# Mutating a nanobody against a PRD domain-containing protein

The target is a PRD domain-containing protein from Pasteurellaceae.

Target sequence: MDIQSHLKMLQVRKLIDEQIVEIVFNAQDHLAQHWHVDVNTMQVQTLLVHLANALGRIKRQHCASPLHKDFQIKIQSAVCFPVVSAMHQDILDLIPFPIPDNEQTYFLANYYSLLLDQPDILKKCN

Starting nanobody, numbered sequentially rather than by an antibody scheme: QVQLQESGGGLVQAGGSLRLSCAASGRTDSLKSIGWFRQAPGKEREFVTAIIWSDGSTNYADSVKGRFTISRDNAKNTAYLQMNSLKPEDTAVYYCAGLLGLLSRDENDYNYWGQGTQVTVSS

Predicted complex (target, then binder):
Amino acid sequence: MDIQSHLKMLQVRKLIDEQIVEIVFNAQDHLAQHWHVDVNTMQVQTLLVHLANALGRIKRQHCASPLHKDFQIKIQSAVCFPVVSAMHQDILDLIPFPIPDNEQTYFLANYYSLLLDQPDILKKCN
Amino acid sequence: QVQLQESGGGLVQAGGSLRLSCAASGRTDSLKSIGWFRQAPGKEREFVTAIIWSDGSTNYADSVKGRFTISRDNAKNTAYLQMNSLKPEDTAVYYCAGLLGLLSRDENDYNYWGQGTQVTVSS
């Protein structure tokens, strides 16, 4: 199922709204254009769906439990973390409402996983 | 695509133990984690636990922490849920779910689902 159809289904189920759909497409475009991510992979589509679902939960005032501290430290200690952090901040800047710290730990994990899946991104970011 | 098949459900007395298996087949090289969810009669499906394939990192719902243990055997593409000290409130259909991301407690993030296996805990 492509991202457009998936987001529409979540919208019909009232899990996300039109604002979130727009944010997710803007995030996809930014990842492709600025970070040179191949956004057509299933892993990136899953990341974008997670972003949509997380934003929906946040608007319903549900906060996920944080990622386990040891895994957060692993991500923060990675050589690629400056790029992970920069991607994260870029996408946060597209979101017009505050994101709880606990939810941000999962966002960071997703960008970390993305860079492991597409390591050539690191070569293009001089 | 990925197929998930649960096994190991059944009837057990309170205080007993049961081990569920989730065998993954198909294009499993893309799976990053396996989760377990459960749905009791008349209730919403809820997160139980999840494990990351690559490093074995785990996450547990508070209601099962200390009693349930998730593990994996990467060579067999199988995740296991060891359920100890079972209580009548653990009675549910247990679903295995596959995720292309590292971890999530949100069922709506999961890409693949098994058919479910019934666990019944009698008093």
């Amino acid at each position: 199922m492509d991202i457009q159809s998936h987001l529409k289904m979540l919208q019909v189920r009232k899990l996300i709204d039109e604002q979130i759909v727009e944010i997710v497409f803007n995030a996809q475009d930014h990842l492709a254009q600025h970070w040179h991510v191949d956004v057509n992979t299933m892993q990136v589509q899953t990341l974008l769906v997670h972003l949509a679902n997380a934003l929906g939960r946040i608007k319903r005032q549900h906060c996920a439990s944080p990622l386990h501290k040891d895994f957060q430290i692993k991500i923060q200690s990675a050589v690629c973390f400056p790029v992970v952090s920069a991607m994260h901040q870029d996408i946060l800047d597209l979101i017009p409402f505050p994101i709880p710290d606990n939810e941000q730990t999962y966002f960071l994990a997703n960008y970390y996983s993305l860079l492991l899946d597409q390591p050539d991104i690191l070569k293009k970011c001089n | 695509q990925v197929q998930l098949q649960e096994s190991g459900g059944g009837l057990v007395q309170a205080g007993g133990s049961l081990r569920l298996s989730c065998a993954a087949s198909g294009r499993t090289d893309s799976l990053k984690s396996i989760g377990w969810f459960r749905q009791a009669p008349g209730k919403e499906r809820e997160f139980v636990t999840a494990i990351i394939w690559s490093d074995g990192s785990t996450n547990y719902a508070d209601s099962v922490k200390g009693r349930f243990t998730i593990s994996r055997d990467n060579a067999k593409n199988t995740a296991y849920l060891q359920m100890n000290s079972l209580k009548p409130e653990d009675t549910a259909v247990y679903y295995c779910a596959g995720l292309l991301g590292l971890l999530s407690r949100d069922e709506n993030d999961y890409n693949y689902w098994g058919q479910g296996t019934q666990v019944t805990v009698s008093s």

All structures and outcomes here are computed predictions, and none has been checked in the lab.

## 1. D106Q

The D106Q mutant is expected to be a much weaker binder than the starting design. In the nanobody's CDR3 loop, D106 rests against the target's R57 and forms a salt bridge with it. Glutamine is polar but uncharged, and with it the nanobody has no reliable modelled position on the target. The charge pair probably helps anchor the loop.

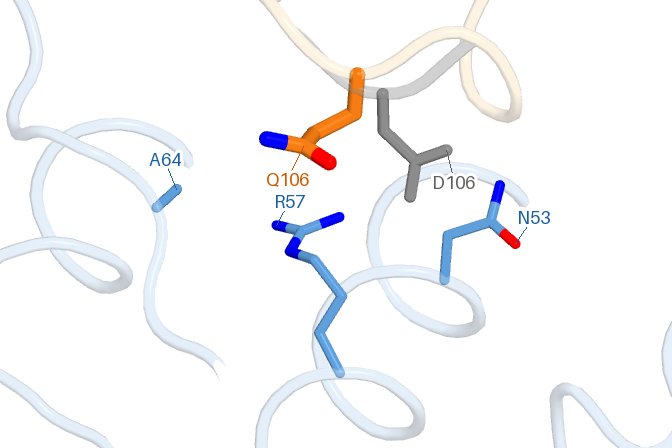
D106Q near target N53, R57 and A64, with the old side chain in gray, the new one in orange and target residues in blue. These views use one predicted model apiece and draw its polar contacts as dashes; only those that persist from model to model count as bonds in the text.

## 2. Y112W

Y112W, in the nanobody's CDR3, is predicted to be damaging. The tyrosine only grazes target M42, whereas the larger tryptophan packs against it. That looks like a gain, so the contacts don't explain the result.

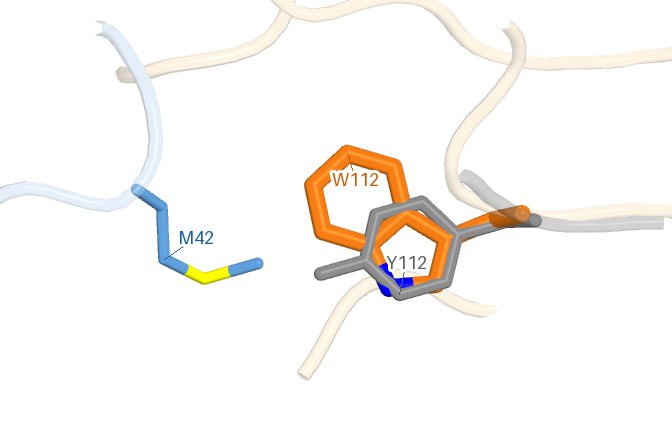
Nanobody mutation Y112W beside target M42.

## 3. N111D

With N111D, the nanobody is expected to be a far weaker binder. This CDR3 asparagine hydrogen-bonds to target T46, and the mutant cannot be placed on the target with confidence. Aspartate has nearly the same shape, which points to its negative charge or the loss of the amide's hydrogen-bond donor as the cause.

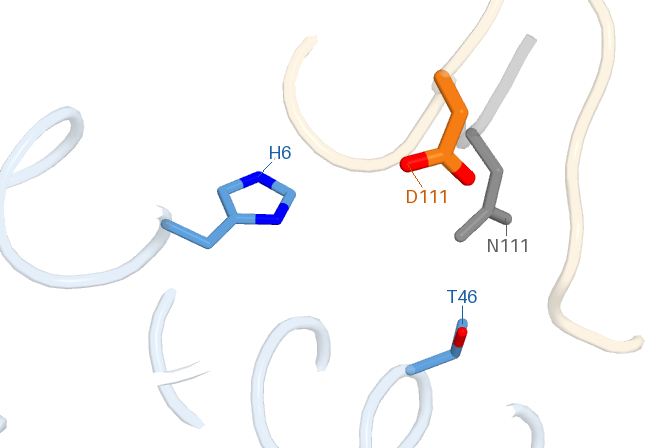
N111D with target H6 and T46.

## 4. N108H

N108H is predicted to be tolerated, with no clear gain, so the starting design remains the running best. This CDR3 position gives up a hydrogen bond to target R13 and lies against target L15 instead, while its backbone hydrogen bond to target N53 survives. The ring's new packing may offset the lost polar contact.

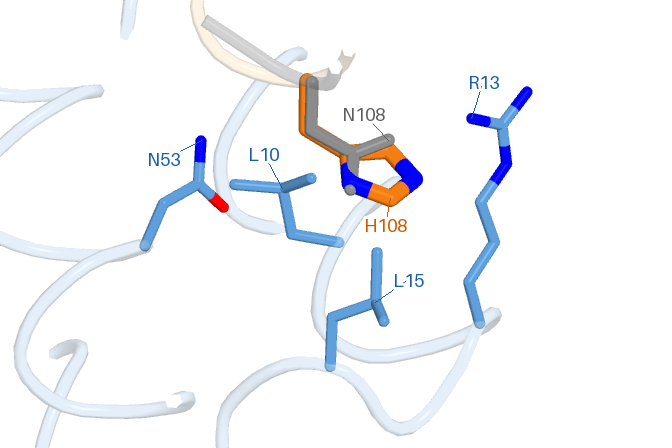
N108H among target L10, R13, L15 and N53.

## 5. R105E

The R105E mutant is expected to be a stronger binder and becomes the running best. Arginine at this CDR3 position simply leans on S65, in a loop of the target. Glutamate keeps that contact and adds hydrogen bonds to the serine's side chain and backbone. A carboxylate can accept bonds from both a hydroxyl and a backbone amide, which probably makes it the better partner.

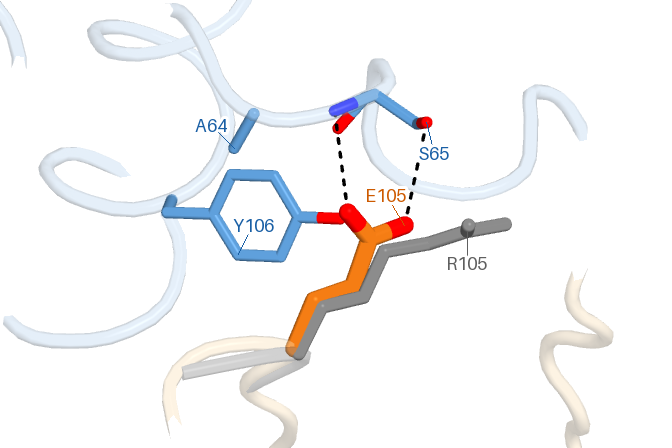
R105E alongside target A64, S65 and Y106.

## 6. N111Y

Added on top of R105E, N111Y is predicted to be severely damaging. The hydrogen bond to target T46 disappears, and the tyrosine settles against target M1 and H6. Since both a similarly sized acid and a large aromatic fare badly here, the position seems to favor a small, neutral hydrogen-bonding group.

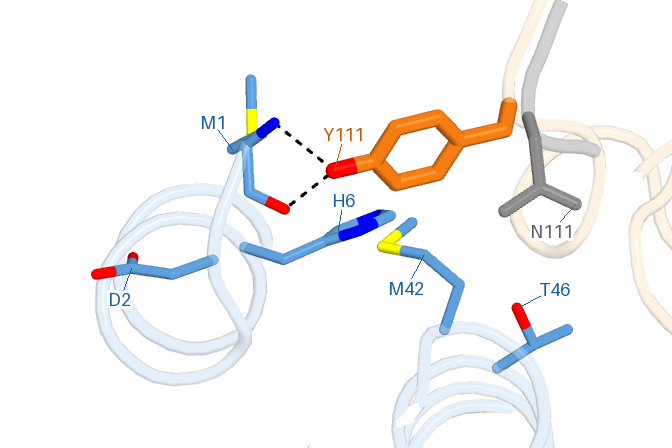
N111Y with target M1, D2, H6, M42 and T46.

## 7. N108G

N108G is expected to give a weaker binder than the running best. Glycine preserves the backbone hydrogen bond to target N53 but loses the bond to target R13, and new packing between nanobody D106 and N53 does not make up the difference. Unlike histidine, glycine has no side chain to supply a replacement contact, and it may also loosen the loop.

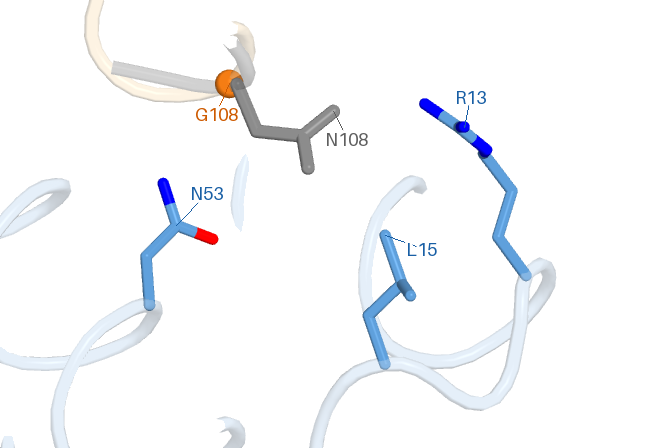
N108G near target R13, L15 and N53.

## 8. D106G

The D106G mutation is predicted to be highly damaging. The salt bridge to target R57 shrinks to a faint touch, although nanobody N59 picks up a hydrogen bond to the backbone of target H68. Glutamine and glycine are very different residues, yet both remove the negative charge, strengthening the case that the charge matters.

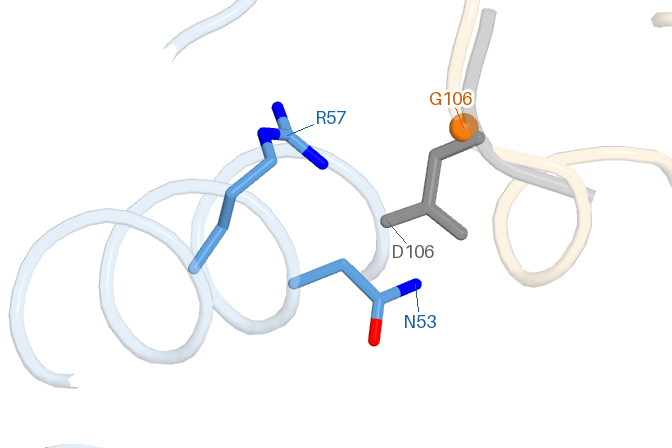
D106G next to target N53 and R57.

## 9. D109G

A much weaker binder is expected from D109G. The CDR3 aspartate sits against H50 and hydrogen-bonds to N53 on a target helix, while glycine only brushes T46, V49 and N53 there.

Its neighbors in the nanobody change too. N108 trades its backbone bond with target N53 for one with target H6 and packs against target L10, and D106 gains contact with N53. This suggests that the aspartate also holds the surrounding loop in place.

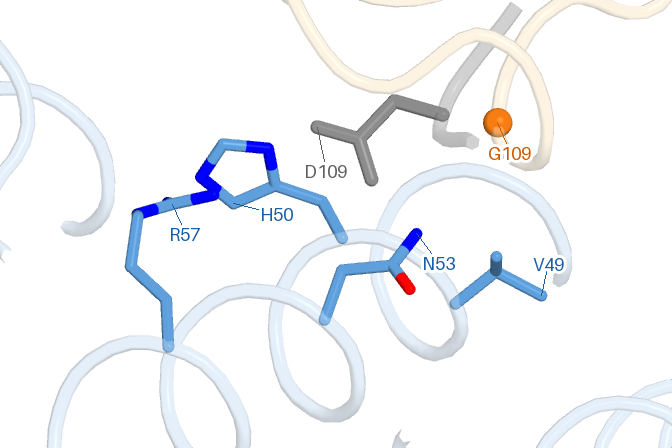
D109G facing target V49, H50, N53 and R57.

## 10. E105T

E105T is predicted to be very damaging. The glutamate's hydrogen bonds and packing with target S65 are lost, leaving threonine in marginal contact with target A64 and Y106. Threonine can form hydrogen bonds, but it is probably too short to reach the serine, which both arginine and glutamate do.

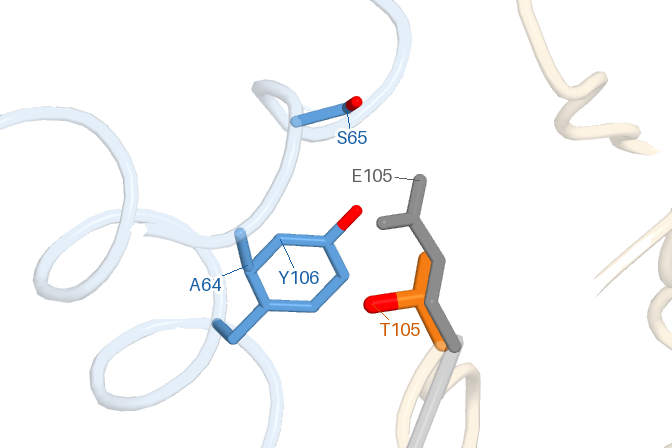
E105T with target A64, S65 and Y106.

## 11. N59L

N59L, in CDR2, is predicted to be advantageous, making N59L+R105E the running best. Asparagine hydrogen-bonds to target Y106, and leucine packs against that residue instead. Tyrosine offers a broad aromatic face as well as a hydroxyl, and nonpolar contact with it may be worth more than a hydrogen bond that competes with water.

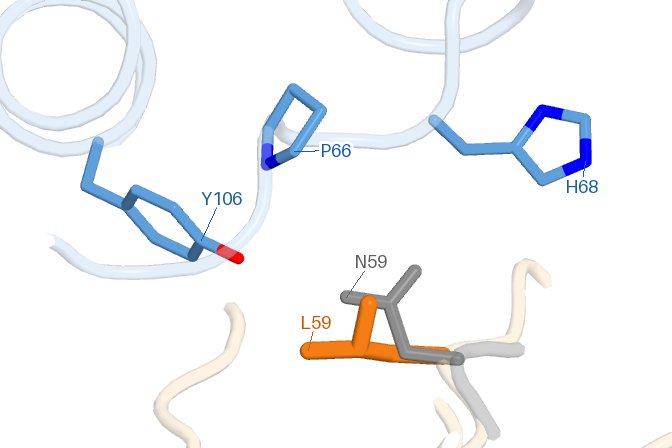
N59L near target P66, H68 and Y106.

## 12. E105T

With N59L now in place, the E105T mutant is again expected to be a far weaker binder. Glutamate here lies against target A64 and S65 and hydrogen-bonds to the serine's side chain and backbone, whereas threonine just skims target Y106. The CDR2 change evidently does not make the grip on S65 dispensable.

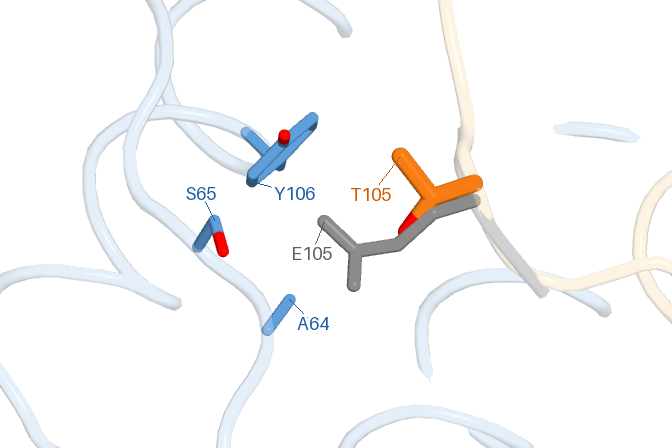
E105T beside target A64, S65 and Y106.

## 13. S104K

The prediction for S104K is that it is strongly damaging. This CDR3 serine makes only light contact with target H50, yet the lysine mutant has no convincing bound arrangement. A long, positive side chain may not fit here, a reminder that a residue with few contacts is not necessarily free to change.

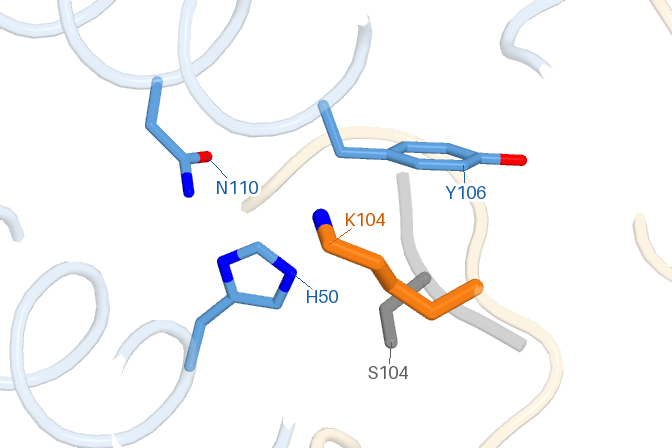
S104K among target H50, Y106 and N110.

## 14. I52K

I52K is expected to make the nanobody a much weaker binder. The CDR2 isoleucine packs against target F71, and with lysine the modelled complex becomes unreliable. Placing a charge against a hydrophobic phenyl ring is a likely cause.

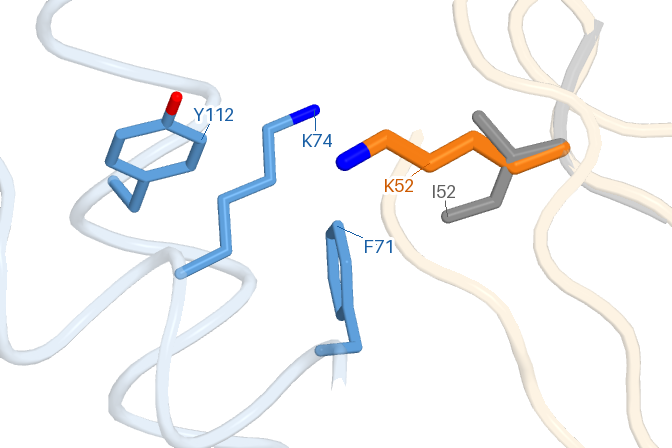
I52K, laid onto the earlier design's pose, with target F71, K74 and Y112.

## 15. L102P

L102P is predicted to be advantageous, and the running best becomes N59L+L102P+R105E. The CDR3 leucine contacts target F71, A109 and S113. Proline keeps A109 and S113 and exchanges F71 for target N110, while nanobody L103 loses its packing against target L67.

The contacts alone don't account for the gain. Proline's compact ring may sit well on the target helix, or its restricted backbone may hold CDR3 close to the bound shape.

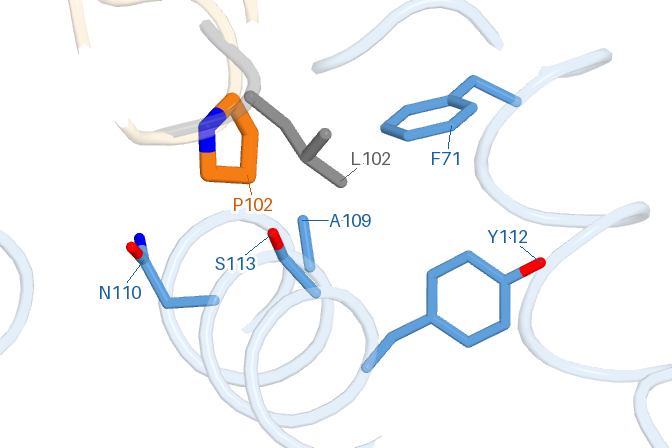
L102P with target F71, A109, N110, Y112 and S113.

## 16. I52T

The I52T mutation is predicted to be tolerated, but brings no clear benefit and is not kept. Threonine hardly reaches target F71, where isoleucine packs. Elsewhere, nanobody P102 gains contact with F71, L59 with target Y106, and L103 with target L67, which may compensate. A small, neutral side chain seems much easier to accommodate here than lysine.

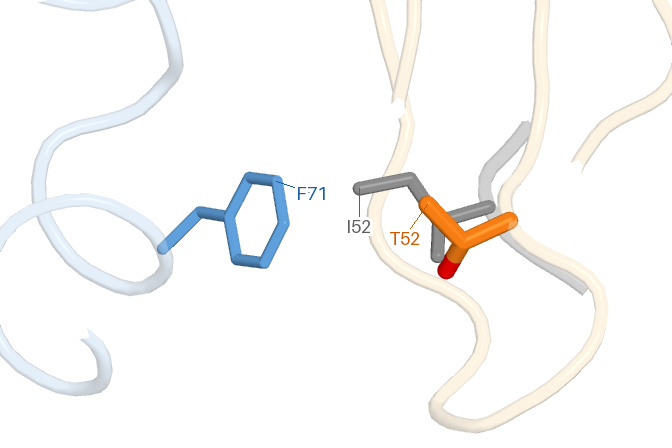
I52T next to target F71.

## 17. D55E

The D55E mutant is expected to bind about as well as the running best and is not carried forward. Either acid at this CDR2 position forms a salt bridge with target K74. The longer glutamate also lies against target F71 and K74, and nanobody L103 regains contact with target L67. Charge appears to matter more than length.

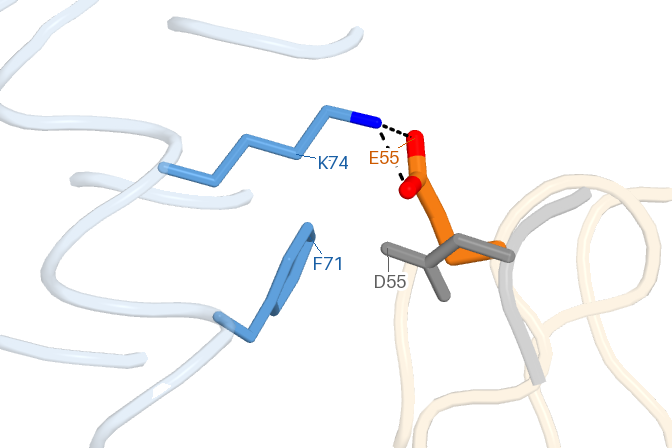
D55E beside target F71 and K74.

## 18. K32Y

K32Y, in CDR1, is predicted to be severely damaging. Lysine forms a salt bridge with target D117, and the tyrosine mutant finds no dependable placement on the target. The missing positive charge is a plausible reason, though the ring's bulk could contribute.

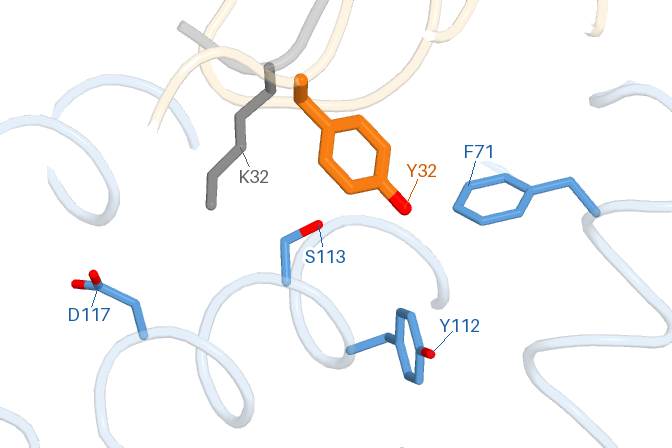
K32Y near target F71, Y112, S113 and D117.

## What this target wants from a binder

The best design overall is N59L+L102P+R105E, which is expected to be a much stronger binder than the starting nanobody.

Final sequence: QVQLQESGGGLVQAGGSLRLSCAASGRTDSLKSIGWFRQAPGKEREFVTAIIWSDGSTLYADSVKGRFTISRDNAKNTAYLQMNSLKPEDTAVYYCAGLLGPLSEDENDYNYWGQGTQVTVSS

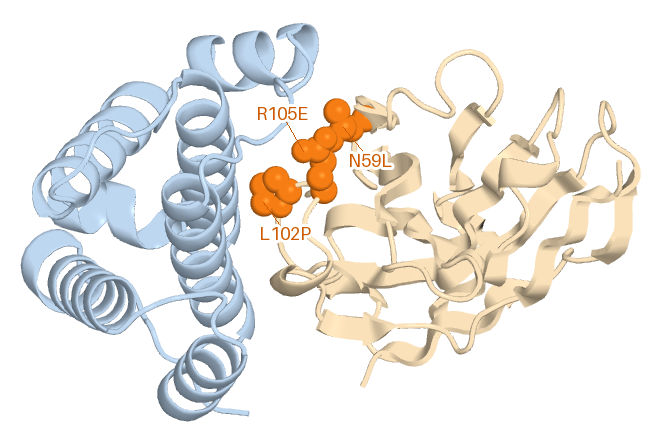
The final complex, with the target in pale blue, the nanobody in pale orange and the side chains that differ from the start as orange spheres.

The predictions favor matched charges across all three binding loops: nanobody K32 opposite target D117, either acid at position 55 opposite target K74, and D106 opposite target R57. They also favor a specific polar network in CDR3, where E105 holds target S65, D109 engages target H50 and N53, and N111 bonds to target T46. Nanobody position 108 accepts asparagine or histidine, but does less well with glycine.

Nonpolar packing completes the modelled interface, with nanobody I52 on target F71, L100 on target M42 and T46, and P102 on target A109, N110 and S113. Threonine is tolerated at 52. Leucine is preferred to asparagine at 59, although its contact with target Y106 comes and goes between models.

The predictions argue against removing the nanobody's charges at 32 and 106, cutting its polar CDR3 contacts back to glycine, shortening E105 to threonine, and introducing lysine at 52 or 104 or aspartate at 111. Larger aromatics at 111 and 112 are also disfavored, even though they create new packing.